A tryptophan sits among the helices that form the binding site on this target, a DUF1311 domain-containing protein from Pseudomonadota. The binder was a nanobody, changed in steps that were each compared with the running best. All structures and outcomes came from computational prediction, and none was tested experimentally.

Target sequence: MSKPIRLSFIAFVLYSPFAFAEPLPKSAKEAGARYAQALGAAETCDGLRVGKMAEALKNEFSGNDLKAFNAQAADVYASWQKVKNCSRPLDPNPCRIMIQLSCQSAVSEIGPEGSAIPHLLEIGGH

Starting nanobody: QVQLVESGGGLVQPGGSLRLSCVASGFTFSRYAMNWFRQAPGKEREFVAGVVAGSGTTYYADSVKGRFTVSRDDAKNTVYLQMNSLKPEDTGVYYCKRVVSAFGDDLWGQGTQVTVSS

Computed backbone of the complex, before any changes:
């Protein structure tokens, strides 16, 4: 094999787990929201766990960006606690649907093939 | 500036149809799930329908399943709610929401009124 598969500048950028998954401007707040989505979904949804990329994402921020990250993460995590603790004893279907929607959205957006940021959330019984 | 603007509400007779639109600006629309909620007078907002980013999977409240269809057009930064076979109990203000959790106070539109009445 005289020509190894090379990662050119463009190919390397295409395979970076973070370079194409994160939006421009305000990414610290959006990253914080996604970080908390991973934590909340792992606590709420069966068969999900926080992926290693969640802490890697947080570690990309410092200073005022980390403050924005943490503030947004706190708000989103509190919202996930409302999802987890949803209770309507006389009519449980709205809670069931909200939990199902929240969990499926998390897998689709931040799971292993997540359309927003992959690998913040992993499937598996850990 | 980041915003959501709903439109397409109105007065309609039972059995009629409406199509709601929600146009997003100021953020990367294709990376967010989008939900529709509604609020009748004196009641809390309730989930109606949602569409996830990427896969486009849709979810519906039991009360609207089979009658309403949610869809999205990422090229137009727009989420739609097609409402068929409308009933008086569908009356309310309809809101779209950008979602990172089902209950979070993320980004809401101002709402559009739907009134189903004889």
């Amino acid at each position: 094999m005289s020509k190894p598969i090379r990662l050119s500048f463009i190919a390397f950028v295409l395979y970076s787990p973070f370079a194409f998954a994160e939006p421009l401007p305000k990414s610290a707040k959006e990253a914080g929201a996604r970080y908390a989505q991973a934590l909340g979904a792992a606590e709420t949804c069966d068969g999900l766990r926080v992926g290693k990329m969640a802490e890697a994402l947080k570690n990309e921020f410092s200073g005022n960006d980390l403050k924005a990250f943490n503030a947004q993460a706190a708000d989103v995590y509190a919202s996930w606690q409302k999802v987890k603790n949803c209770s309507r004893p006389l009519d449980p279907n709205p809670c069931r649907i909200m939990i199902q929607l929240s969990c499926q959205s998390a897998v689709s957006e931040i799971g292993p093939e997540g359309s927003a940021i992959p690998h913040l959330l992993e499937i598996g019984g850990h | 500036q980041v915003q959501l603007v709903e439109s397409g509400g109105g007065l309609v007779q039972p059995g009629g149809s409406l199509r709601l639109s929600c146009v997003a600006s100021g953020f990367t629309f294709s990376r967010y799930a989008m939900n529709w909620f509604r609020q009748a007078p004196g009641k809390e907002r309730e989930f109606v329908a949602g569409v996830v980013a990427g896969s486009g999977t849709t979810y519906y409240a039991d009360s609207v399943k089979g009658r309403f269809t949610v869809s999205r057009d990422d090229a137009k930064n727009t989420v739609y709610l097609q409402m068929n076979s409308l009933k008086p109990e569908d009356t309310g203000v309809y809101y779209c929401k950008r979602v990172v959790s089902a209950f979070g106070d993320d980004l809401w539109g101002q709402g559009t009124q739907v009134t189903v009445s004889s």

Residues are numbered sequentially along each chain, without an antibody numbering scheme. Replacements always belong to the binder, and the residues they touch to the target.

## Step 1: Y32A+F103M

Tyr32 in CDR1 only grazed the target's Glu30, Arg34 and Glu109, whereas Phe103 in CDR3 lay against Lys82, Val83, Cys86 and Met98. The replacements were predicted to make the binder less sticky, and were dropped. No reliable pose emerged. Losing the ring from a largely nonpolar patch may have mattered, but so may losing Tyr32.

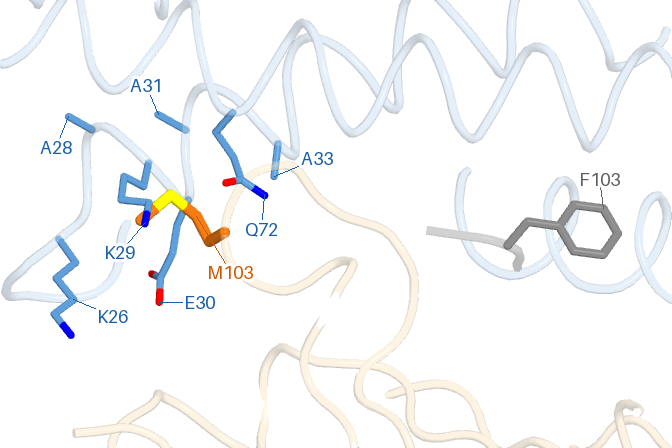
F103M, overlaid on the earlier pose with the target's Lys26, Glu30 and Gln72 drawn, has the old side chain in gray, the new in orange and target residues in blue. These views use one predicted model apiece and draw its polar contacts as dashes; the description keeps to bonds found in a majority of the models.

## Step 2: Y59I+V100A

Tyr59 in CDR2 rested on the target's Leu101 and Gln104. Val100 in CDR3 touched Ala33 and Val76, with a backbone hydrogen bond to Trp80. Bearing both replacements, the binder was predicted to bind less strongly, so the starting design stayed. The pose was again uncertain; both smaller side chains may have left surface uncovered.

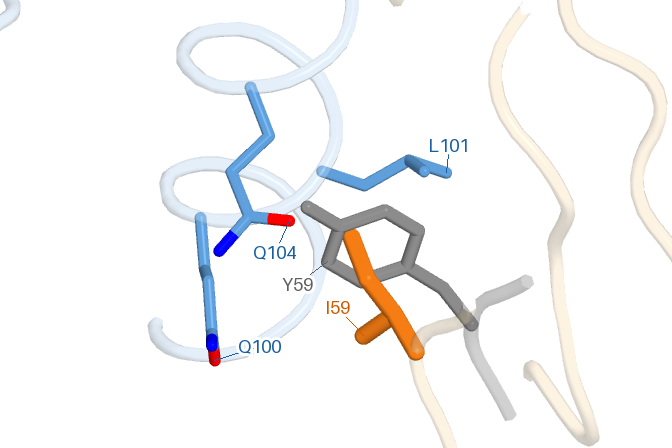
Y59I is shown with the target's Gln100, Leu101 and Gln104.

## Step 3: N35I+G54D+Y59H

Asn35 in CDR1 brushed the target's Leu101, Gly54 in CDR2 brushed Ser115, and Tyr59 covered Leu101 and Gln104. The combination was a large predicted affinity enhancement and became the running best.

Ile35 now packed against Leu101, and Asp54 hydrogen-bonded to Ser108 and Ser115. His59 touched Ile97 and Leu101 while hydrogen-bonding to Gln104. Matching nonpolar with nonpolar and polar with polar plausibly outweighed a lost salt bridge between the binder's Asp62 and the target's Arg96, although no single replacement could be credited.

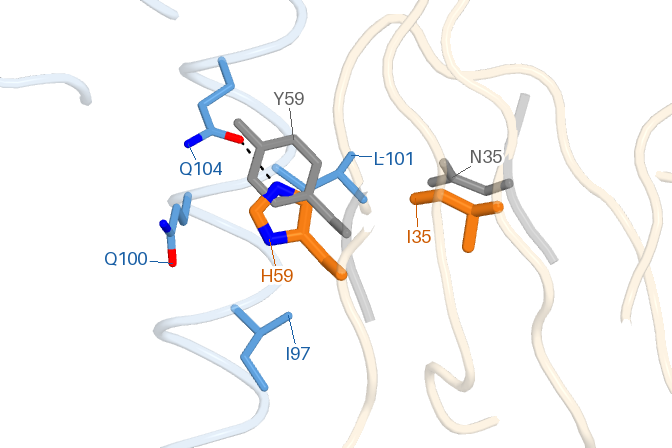
Y59H and N35I are shown with the target's Ile97, Leu101 and Gln104.

## Step 4: D54N+S101N

Asp54 bonded to the target's Ser108 and Ser115, while Ser101 in CDR3 lay against Ser79 and Trp80. Against the running best, the variant was predicted to bind tighter, and it took over. Asn54 bonded to the Ser108 backbone and rested on Ser115. Asn101 kept the old contacts, hydrogen-bonded to Ser79 and reached Val83, so its longer polar side chain may have suited this mixed surface.

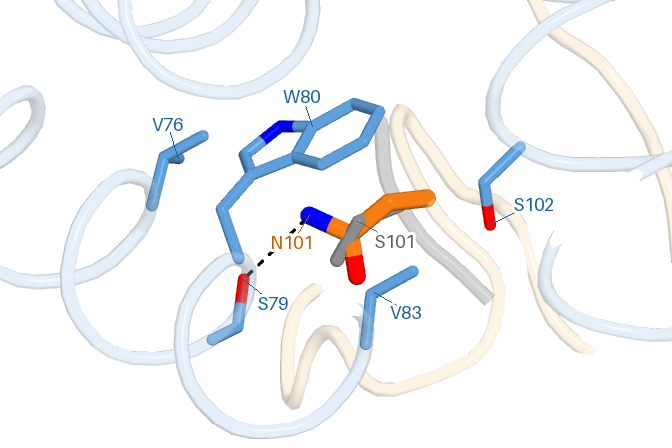
S101N is shown with the target's Ser79, Trp80 and Val83.

## Step 5: Y32F+V100N

Tyr32 had little target contact, while Val100 now touched Gln37 and Val76, its backbone bonding to Gln37. The replacements rendered the binder far less sticky in the prediction and were discarded. Phe32 stayed marginal, and Asn100 found no steady partner. An amide probably suited the Val76 surface poorly, though the missing tyrosine hydroxyl could also have contributed.

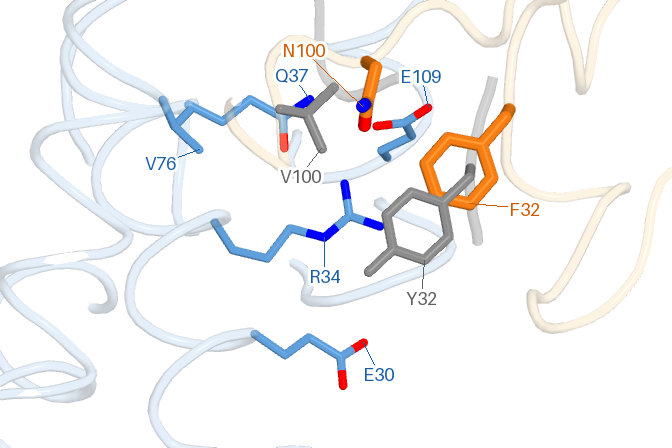
V100N and Y32F are shown with the target's Arg34, Gln37, Val76 and Glu109.

## Step 6: S55E+D105P

Ser55 in CDR2 made a backbone hydrogen bond to the target's Ser108, and Asp105 in CDR3 skimmed Lys82. With these replacements, the binder was predicted to bind with about the same strength, and the running best stood. Glu55 lost the bond while Pro105 gained packing on Val76, so the effects may have cancelled.

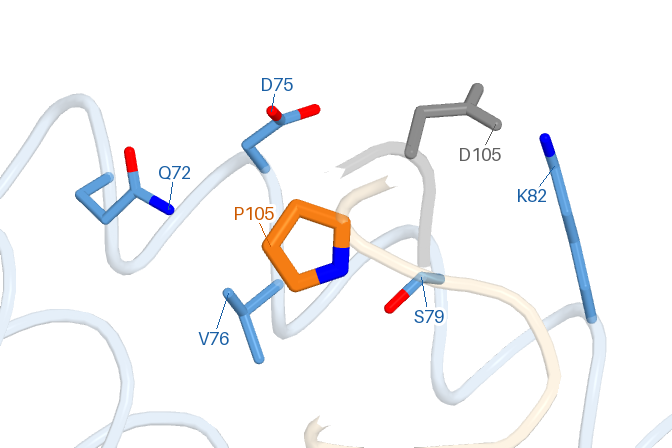
D105P is shown with the target's Asp75, Val76 and Lys82.

## Step 7: R31N+V100F

Arg31 in CDR1 touched the target's Ala116 and bonded through its backbone to Arg34; Val100 sat against Gln37 and Val76. The pair was affinity-enhancing in the model and was carried forward. Asn31 preserved the same contacts, while Phe100 extended its packing to Ala33 and Arg34. The ring's broader coverage was a likely reason, although removing a positive charge near Arg34 could also have helped.

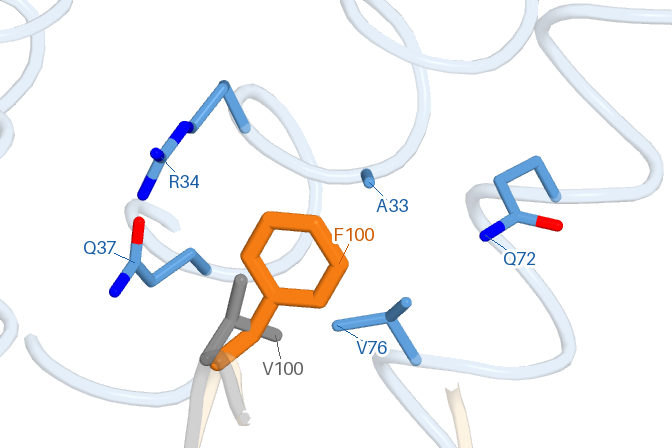
V100F is shown with the target's Ala33, Arg34, Gln37 and Val76.

## Step 8: N101G+A102P

Asn101 engaged the target's Ser79, Trp80 and Val83. Its neighbor Ala102 touched Met98, with a backbone hydrogen bond to Ser102. The variant was predicted to bind more weakly than the running best and was set aside. Pro102 packed more widely but lacked the bond, Gly101 made only faint contact, and the binder's Phe100 left Gln37. The extra packing apparently could not offset these losses.

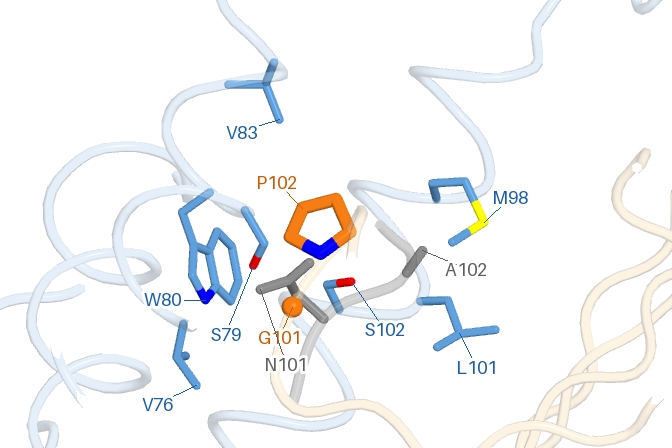
A102P and N101G are shown with the target's Trp80, Val83, Met98 and Ser102.

## Step 9: Y32D+A33H+N101S

Tyr32 grazed the target's Arg34 and Glu109, the binder's Ala33 made a backbone hydrogen bond to Glu109, and Asn101 bonded to Ser79. The replacements made the modelled binder far less sticky and were not kept. With no trustworthy pose, the cause remained open; repulsion between Asp32 and Glu109 was one possibility.

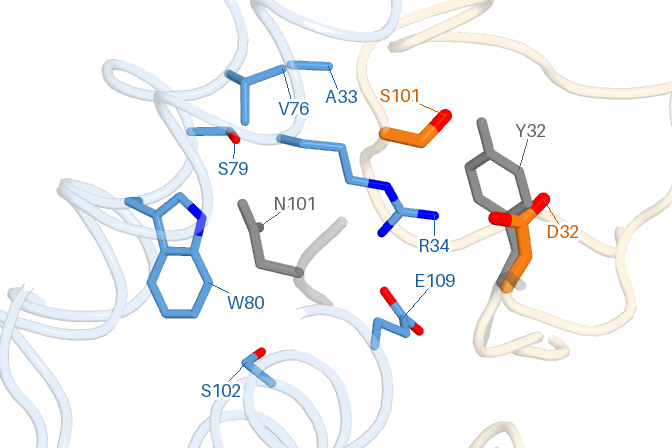
N101S and Y32D are overlaid on the earlier pose with the target's Arg34, Ser79, Trp80 and Glu109.

## Step 10: Y32F+G50H

Tyr32 lay at the edge of the interface, and Gly50 in CDR2 scarcely reached the target's Leu101. Carrying both replacements, the binder was expected to bind much less strongly, leaving the running best unchanged. Phe32 remained peripheral. His50 touched Leu101 and hydrogen-bonded to Ser105, but the binder's Ile35 lost its packing on Leu101, suggesting crowding.

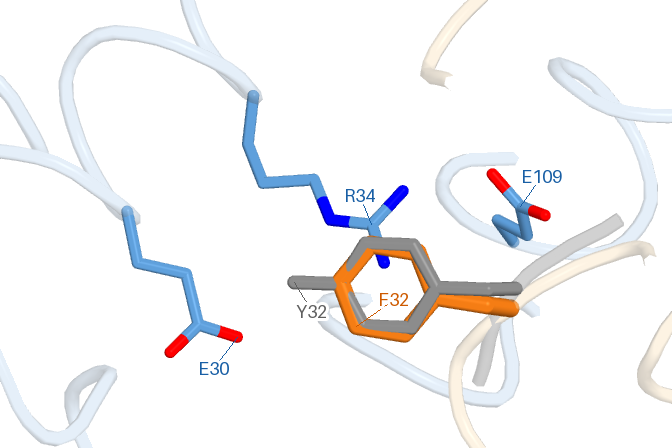
Y32F is shown with the target's Glu30, Arg34 and Glu109.

## Step 11: G50I+T57Q

In CDR2, Gly50 and Thr57 made only glancing contact with the target's Leu101 and Gln104, respectively. The change brought a large predicted reduction in affinity and was rejected. Gln57 held no stable contact, and Ile50 packed on Leu101 while Ile35 again lost it. Glycine may have been leaving room that its neighbors needed.

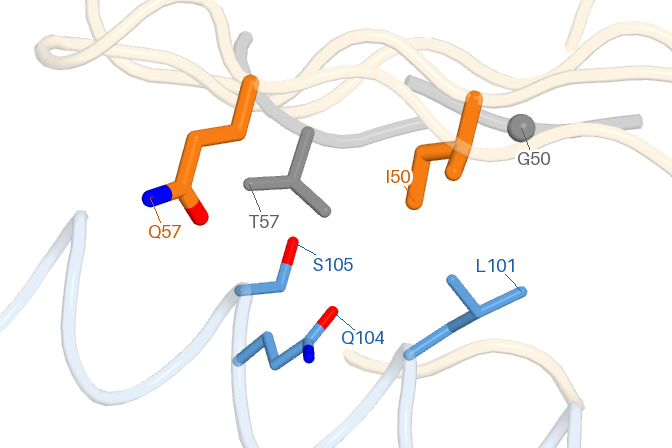
G50I and T57Q are shown with the target's Leu101, Gln104 and Ser105.

## Step 12: I35N+N101S

Ile35 pressed on the target's Leu101, and Asn101 spanned Ser79, Trp80 and Val83; both reverted to their starting residues. Compared with the running best, this variant was computed to bind far more weakly and was dropped. Asn35 hardly touched Leu101. Ser101 still bonded to Ser79 but missed Val83, which suggested that packing mattered beyond the hydrogen bond.

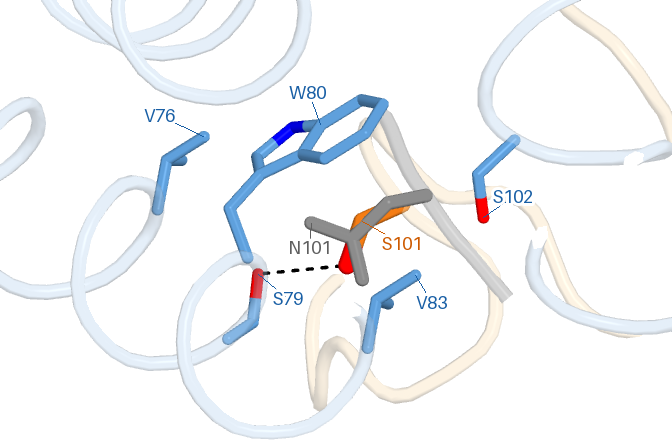
N101S is shown with the target's Ser79, Trp80 and Val83.

## Step 13: Y32W+H59I

Tyr32 skirted the target's Arg34 and Glu109. His59 lay on Ile97, Gln100 and Leu101 and hydrogen-bonded to Gln104. The replacements left the binder far less sticky in the prediction, and the running best remained. Trp32 gained no firm contact. Ile59 lost Ile97 and, having no polar group, the bond to Gln104, which probably contributed.

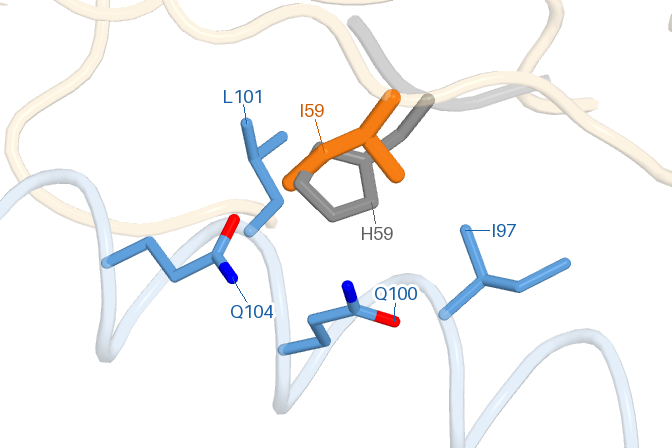
H59I is shown with the target's Ile97, Gln100, Leu101 and Gln104.

## Step 14: G50L+N101V

Gly50 sat just off the target's Leu101, and Asn101 bonded to Ser79 beside Trp80. With these replacements, the binder was predicted to bind much less strongly, so neither was retained. No dependable pose was found. Leucine may have crowded the interface, and valine's side chain could not hydrogen-bond.

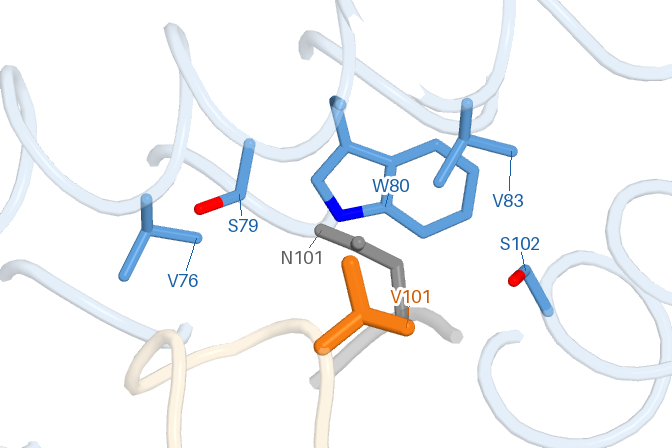
N101V is shown with the target's Ser79, Trp80 and Val83.

## Step 15: G50N+V52Y+N101T

Gly50 brushed the target's Leu101, Val52 in CDR2 rested on Gln104 and Ser105, and Asn101 contacted Ser79, Trp80 and Val83. The variant was strongly affinity-reducing in the model and was discarded. Asn50 reached Leu101 and Tyr52 hydrogen-bonded to Gln104, but the binder's His59 lost both partners, and Thr101 left the Trp80 patch. The added bulk may have shifted the binder.

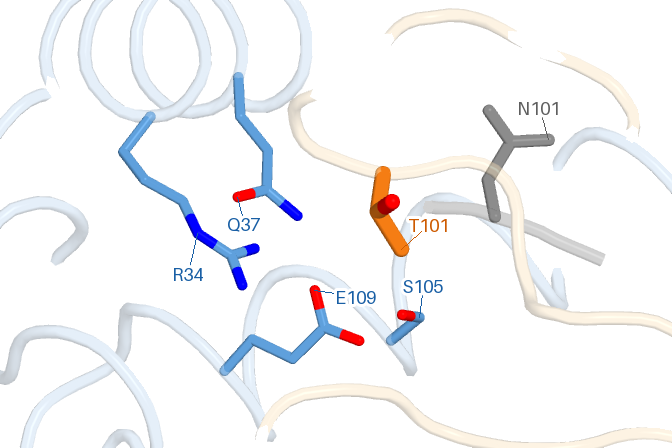
N101T is shown with the old binder overlaid on the new pose, alongside the target's Arg34, Gln37, Ser105 and Glu109.

## The resulting design

The best design overall came from step 7 and carried R31N+N35I+G54N+Y59H+V100F+S101N. It had a confidently modelled interface and was predicted to bind far better than the start.

Final nanobody: QVQLVESGGGLVQPGGSLRLSCVASGFTFSNYAMIWFRQAPGKEREFVAGVVANSGTTHYADSVKGRFTVSRDDAKNTVYLQMNSLKPEDTGVYYCKRVFNAFGDDLWGQGTQVTVSS

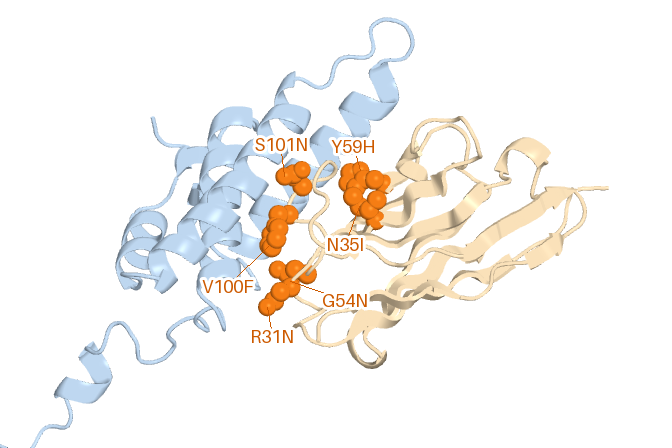
The final complex has the target in pale blue, the binder in pale orange and the side chains that differ from the start as orange spheres.

The predictions favored nonpolar cover for the target's Ile97, Met98 and Leu101, shared among the binder's Ile35, framework Phe47 and His59, whose ring also hydrogen-bonded to Gln104. In CDR3 they favored an aromatic ring at position 100 against the target's Ala33, Arg34, Gln37 and Val76, asparagine at 101 for Ser79, Trp80 and Val83, and the original Phe103 over Val83 and Met98. Asparagine at binder position 54 suited the target's Ser115.

They disfavored adding any side chain tried at Gly50, replacing Tyr32 despite its slight contact, putting isoleucine at 59, shrinking or polarizing the side chain at 100, and giving up Asn101. Because replacements were always tested together, these preferences remain inferences from combinations.